A binder for this RsaL-like HTH domain-containing protein has to meet several kinds of chemistry at once. The site combines loops with parts of helices, and its greasy side chains lie among acids, bases and polar backbone groups. Covering the greasy parts is favorable, but any polar group that loses its water along the way needs a new partner.

The target sequence is: MKLKIYTGAEVRELRRKLHLNQSEFWAPFQTTQSGGSRYESGREIPDPVQVLLNIAFGTDAKAAAIFDELRAFGNPKNKAKAAQGEAK

The starting binder, a nanobody, is: EVQLVESGGGVVQPGGSLRLSCAASGFTLSDNDMYWYRQAAGIERELIASIRSDGKTNYADSVKGRFTISRDNSENTMYLQMNSLRAEDTGLYYCVKYENEGKRNLVSNRVWGQGTLVTVSS

A model of the two together, with the target as the first chain:
Amino acid sequence: MKLKIYTGAEVRELRRKLHLNQSEFWAPFQTTQSGGSRYESGREIPDPVQVLLNIAFGTDAKAAAIFDELRAFGNPKNKAKAAQGEAK
Amino acid sequence: EVQLVESGGGVVQPGGSLRLSCAASGFTLSDNDMYWYRQAAGIERELIASIRSDGKTNYADSVKGRFTISRDNSENTMYLQMNSLRAEDTGLYYCVKYENEGKRNLVSNRVWGQGTLVTVSS
Repeated sequence: MKLKIYTGAEVRELRRKLHLNQSEFWAPFQTTQSGGSRYESGREIPDPVQVLLNIAFGTDAKAAAIFDELRAFGNPKNKAKAAQGEAK
Repeated sequence: EVQLVESGGGVVQPGGSLRLSCAASGFTLSDNDMYWYRQAAGIERELIASIRSDGKTNYADSVKGRFTISRDNSENTMYLQMNSLRAEDTGLYYCVKYENEGKRNLVSNRVWGQGTLVTVSS
């Protein structure tokens, strides 16, 4: 799996296409309006936010792959179940 | 192995120009998304320019219209042309490549160069 690293300029463009203000857009990413404004202007977007952006704006396959990886990592029981499911 | 070496920094007066270079080794630069970051003392690191493997470019508001990112595939080198330099452009400039480590790794490691210093002062 390959993560895309979103730039602030790209995220601003995405926000504007959705016709959202910064508070509305950034809230799902647990980011304040002021934090979001700094990201859009060029401040480095932290990796956890990058993962969320890949889920929100990436393909369905990428979003599912990210979700499955985190579930398997966080719960050894799910890792065993995921390995059995992968065999299918 | 994978290495990035920045060069071309220096001291320049406001309104001046500099061209930074990022020589890549250990990978094909044009097959990768590549980034320029800068960091001034006491300030958060800023992503200022990027070029996708397909050639699409993006710029931070602070540099748009003044800076141009480009690459030379035959030299495996990326460039940042900096025009109309301002005092606030002073800082350490890095080229960056992101890597995925291993098959099940969600963390993208950053491969950084040493940085090249740009000082804009009268």

Residues are numbered sequentially along each chain, not by an antibody scheme. All structures and binding effects described here are computed, not measured. Each trial makes substitutions in the working design, the best binder so far, and is judged against it.

What does T57A do in the binder's CDR2 loop? Predicted affinity stays about the same. Neither threonine nor alanine holds a steady contact with the target here, so there is probably little to lose by trimming the side chain. The working design keeps Thr57.

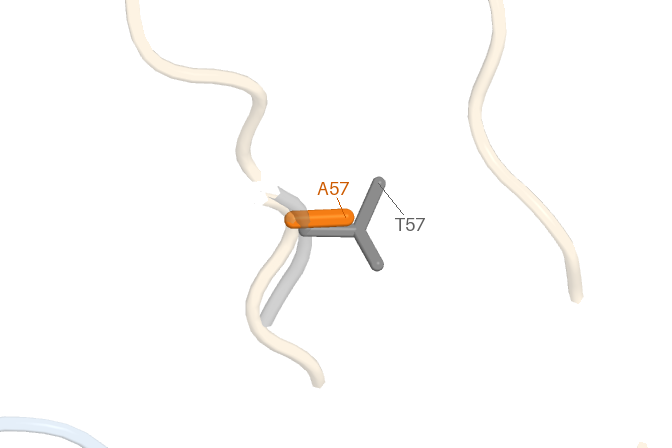
T57A, with the old side chain in gray and the new one in orange; target residues, blue in close-ups, are too distant to appear here. Only one of the repeated predictions is pictured each time, with dashes for its possible hydrogen bonds; the text goes by what most predictions agree on, which may be fewer bonds.

Can CDR3 give up an aromatic ring, as in Y98G? The modelled interaction gets weaker, and Tyr98 stays. Its ring rests against the target's Ile5, whereas the glycine variant cannot be placed reliably. Glycine removes that packing surface and loosens the backbone, and either could account for the loss.

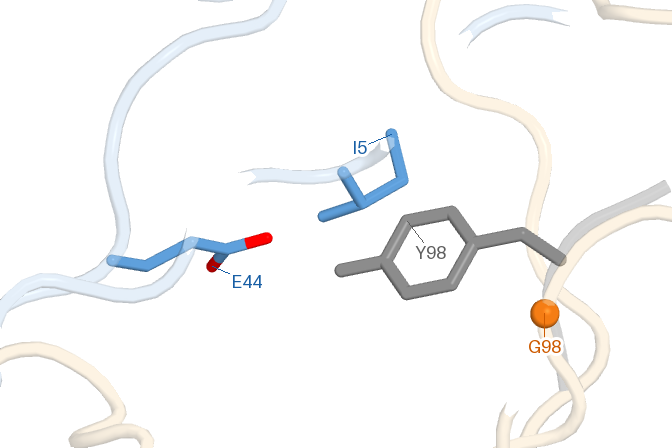
Y98G laid onto the earlier design's pose, beside target Ile5 and Glu44.

How does the binder respond to R52G+N100S+L106I? The combination is predicted to be harmless, but it brings no gain and is set aside. In CDR2, Gly52 gives up arginine's salt bridge to target Glu10, its hydrogen bond to the Ile5 backbone and its contact with the like-charged Lys4. In CDR3, Ser100 lets go of target Met1 and Lys2.

Ile106 also loses Met1 but still covers target Ile66, Glu69 and Leu70. It and binder Asn105 gain backbone hydrogen bonds to Glu69, and Asn105 now touches target Ala65. These additions, with relief of the charge repulsion, may offset the losses.

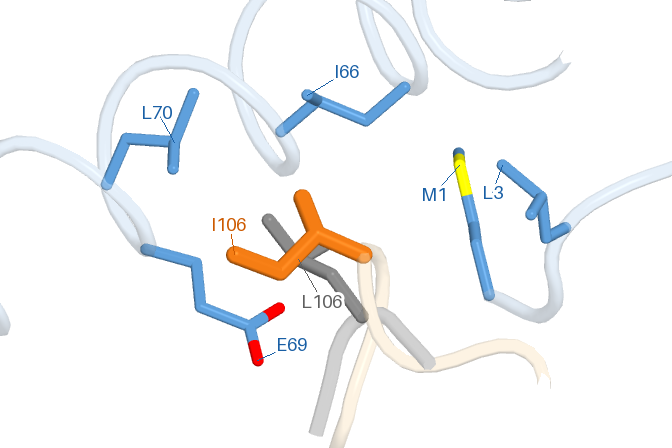
L106I among target Met1, Leu3, Ile66, Glu69 and Leu70.

What about Y35F+N100P+R110N? Predicted affinity decreases, so the set is dropped. In the working design, Tyr35 of CDR1 and Asn100 hydrogen-bond to the target backbone at Ile5 and Met1 respectively, while Arg110 of CDR3 forms salt bridges with target Glu44 and Asp47. The variant has no dependable pose. It lacks the hydroxyl, amide and charge at those positions, but the blame cannot be assigned to any one change.

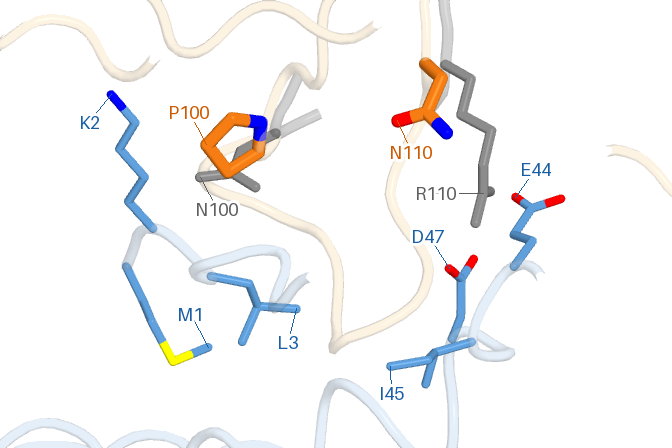
R110N and N100P laid onto the earlier pose, with target Met1, Lys2, Leu3, Glu44, Ile45 and Asp47.

Does N58K, a new positive charge in CDR2, suit the site? It is predicted to be harmful, and Asn58 remains. The asparagine lies against target Ala9 and Glu10 and hydrogen-bonds to the latter. Lysine might seem a natural partner for that acid, yet its variant has no trustworthy placement. A short, neutral side chain may simply fit better.

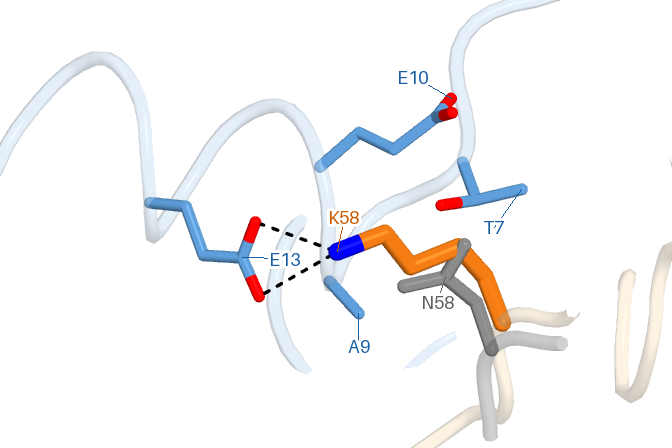
N58K near target Thr7, Ala9, Glu10 and Glu13.

What follows when Y35D puts an acid in CDR1? The modelled interaction weakens, so Tyr35 is retained. Tyrosine both covers target Ile5 and bonds to its backbone. The variant's binding geometry is uncertain, but aspartate is probably too short for that bond and a poor neighbor for a greasy side chain.

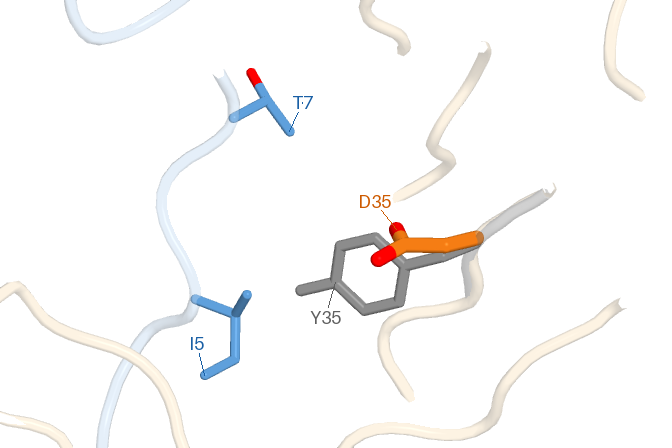
Y35D laid onto the earlier pose, next to target Ile5 and Thr7.

Does N105S, an exchange of polar residues in CDR3, matter? Predicted affinity increases, and Ser105 enters the working design. Asparagine only grazes target Glu69, and serine grazes both Glu69 and Met1. Such faint contacts do not explain the gain.

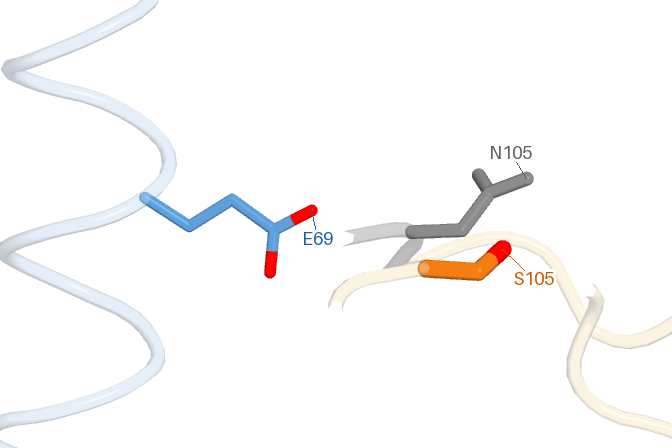
N105S beside target Glu69.

How does D31W+N100E+R110K fare? The modelled interaction gets much weaker, and none of the three is kept. Beforehand, binder Asp31 in CDR1 brushes target Lys2, Asn100 rests on that same lysine, and Arg110 pairs with target Glu44 and Asp47. Afterward there is no reliable pose, which leaves the cause unresolved.

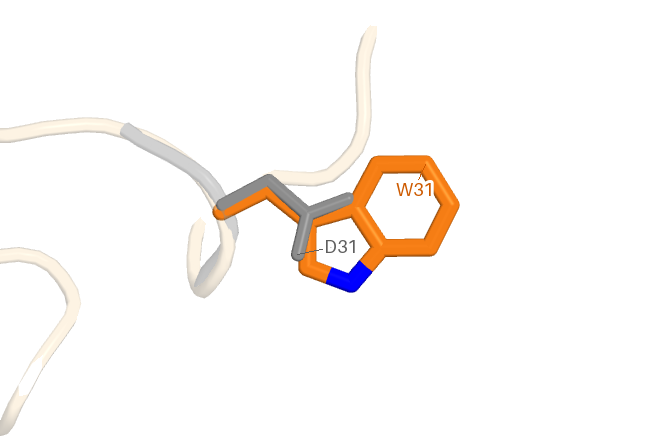
D31W laid onto the earlier pose, with no target residue near enough to draw.

And R110K alone? It is predicted to be harmless, though with no advantage Arg110 stays. Lysine keeps the salt bridge to target Glu44 but not to Asp47, which gains a hydrogen bond from binder Ser108. Binder Arg45 also loses its bridge to target Glu44. The previous trial's large loss therefore seems to involve D31W, N100E or the combination.

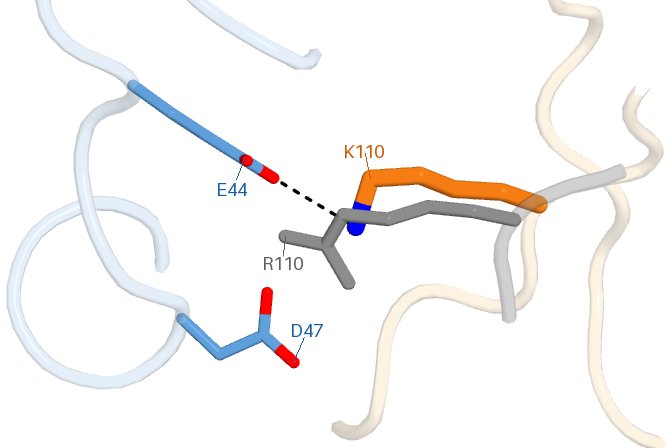
R110K with target Glu44 and Asp47.

What if Y98R trades the CDR3 ring for a long, charged side chain? This substitution is predicted to be helpful and is carried forward. Arg98 preserves tyrosine's contact with target Ile5, extends to Lys2 and Leu3, and hydrogen-bonds to the Leu3 backbone. Elsewhere, binder Asp61 gains packing and a hydrogen bond with target Ser41, while Arg110 exchanges its bridge to target Glu44 for contact with Ile5. Taken with the glycine result, this suggests that position 98 needs reach and benefits from a well-placed hydrogen-bond donor.

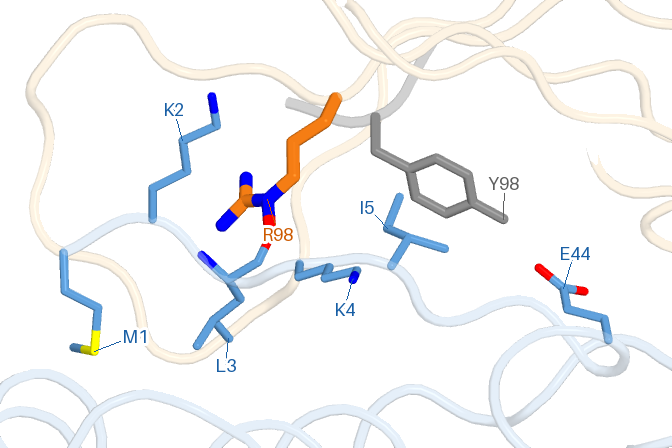
Y98R alongside target Met1, Lys2, Leu3, Lys4, Ile5 and Glu44.

What comes of turning an amide into an acid with N100D? The modelled interaction gets stronger, and the working design takes on Asp100. Asparagine sits against target Lys2, whereas aspartate only skims Met1 and Lys2. Attraction to the lysine's positive charge might contribute, but the direct contacts do not account for the improvement.

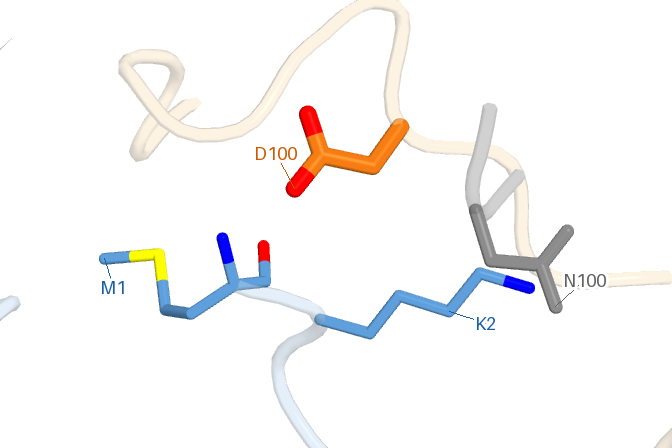
N100D near target Met1 and Lys2, with the old binder laid onto the new pose.

Where does D100N+K103T+S108I, all within CDR3, lead? Predicted affinity increases, and all three are adopted. Asn100 settles back against target Lys2. Thr103 loses lysine's slight touch on target Glu69, and binder Ser105 loses a backbone hydrogen bond to that residue. Where Ser108 hardly reaches target Asp47, Ile108 nestles against Leu3, Ile5, Asp47 and Gln50. That added packing is a plausible source of the gain, though this trial alone cannot separate the substitutions.

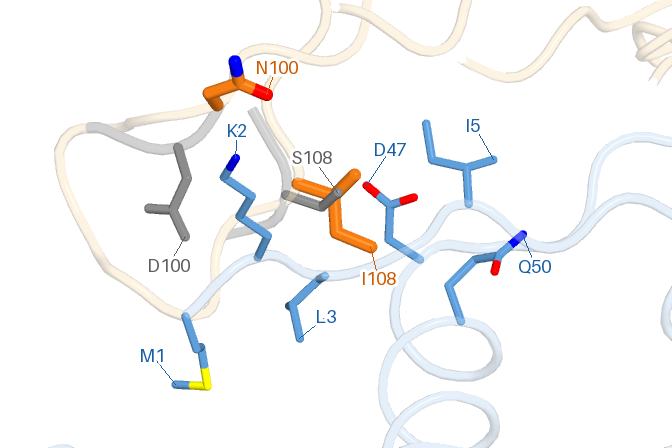
S108I and D100N with target Met1, Lys2, Leu3, Ile5, Asp47 and Gln50.

Does moving the side chain's branch point with I108L make a difference? Predicted affinity is essentially unchanged, and Ile108 stays. Leucine loses target Ile5 but keeps Leu3, Asp47 and Gln50, while binder Lys56 gains a salt bridge to target Glu13. The patch appears to accept either hydrophobic shape.

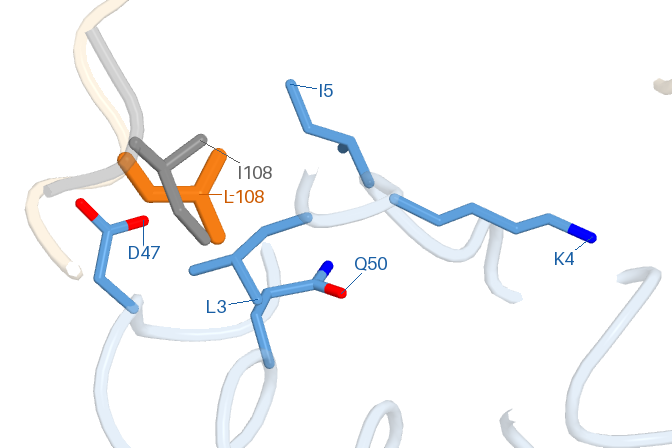
I108L among target Leu3, Lys4, Ile5, Asp47 and Gln50.

What does I108S do on its own? It is predicted to be very harmful and is rejected. Serine holds none of isoleucine's contacts with target Leu3, Ile5, Asp47 and Gln50. Binder Tyr35 regains its bond to the Ile5 backbone and Asn58 its contact with target Glu10, without making up the difference. This single reversal supports hydrophobic bulk at position 108 as the main benefit of D100N+K103T+S108I.

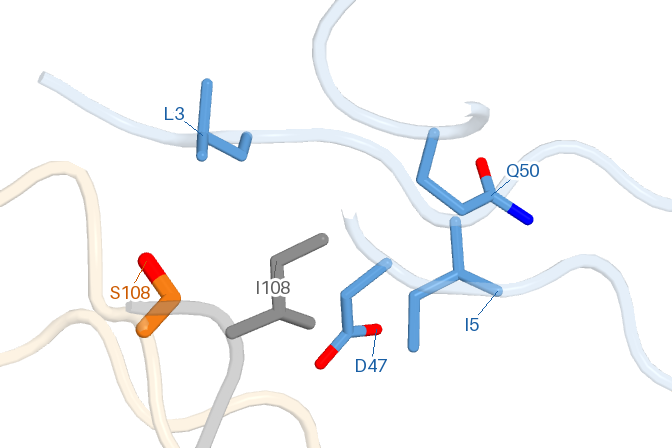
I108S facing target Leu3, Ile5, Asp47 and Gln50.

How does N100D behave now that Thr103 and Ile108 are present? The modelled interaction holds about level, so Asn100 remains. Aspartate gives up the contact with target Lys2, and binder Asn58 loses its contact with target Thr7. Since the same substitution is predicted to help in the earlier setting, its value apparently depends on the rest of the loop.

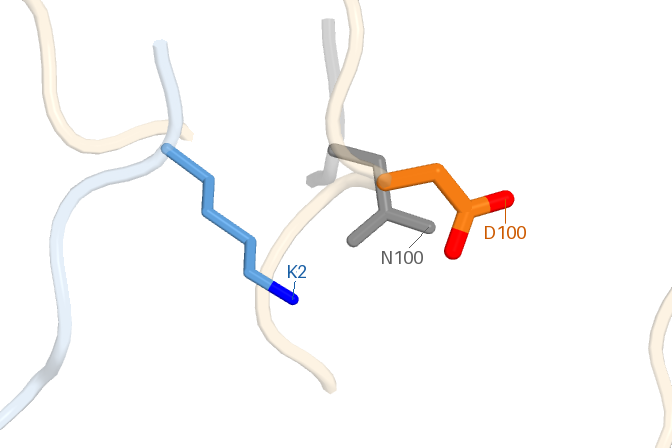
N100D beside target Lys2.

What is the effect of Y35G+L106F+R110Y? Predicted affinity decreases sharply, leaving the working design as it is. Binder Tyr35 and Arg110 both lean on target Ile5, Arg110 pairs with Asp47, and Leu106 fits against target Met1, Ile66, Glu69 and Leu70. No convincing arrangement emerges for the variant. Lost packing, a lost charge and crowding by phenylalanine are all possible causes.

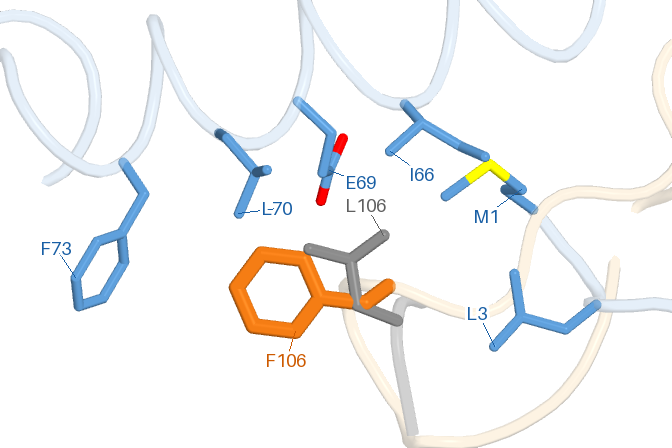
L106F with target Met1, Leu3, Ile66, Glu69, Leu70 and Phe73.

The best design overall carries Y98R+K103T+N105S+S108I. Its predicted interaction is far stronger than that of the starting nanobody, and its interface is modelled with confidence.

Its sequence is: EVQLVESGGGVVQPGGSLRLSCAASGFTLSDNDMYWYRQAAGIERELIASIRSDGKTNYADSVKGRFTISRDNSENTMYLQMNSLRAEDTGLYYCVKRENEGTRSLVINRVWGQGTLVTVSS

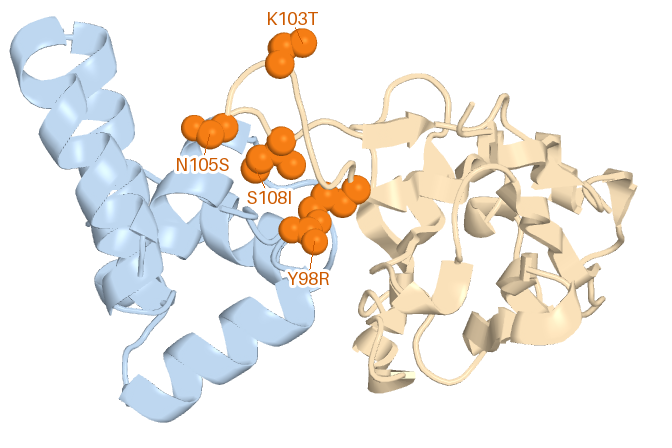
The final complex, with the target in pale blue, the binder in pale orange and side chains that differ from the start as orange spheres.

For this target, the predictions favor a binder that covers the N-terminal Leu3 and Ile5 while hydrogen-bonding to their backbone. On the binder, that means isoleucine or leucine at 108, a long donor such as arginine at 98, and tyrosine at 35. An aliphatic residue at 106 covers target Ile66 and Leu70. Asparagine is preferred to lysine at 58, and serine to asparagine at 105.

Around this center, binder Glu44, Arg45, Arg52, Asp61 and Arg110 pair with target Arg43, Glu44, Glu10, Arg12 and Asp47 respectively, although some of these bridges seem replaceable by other contacts. The predictions argue against glycine at binder position 98, serine at 108 and aspartate at 35, and against adding a charge merely because its opposite lies nearby.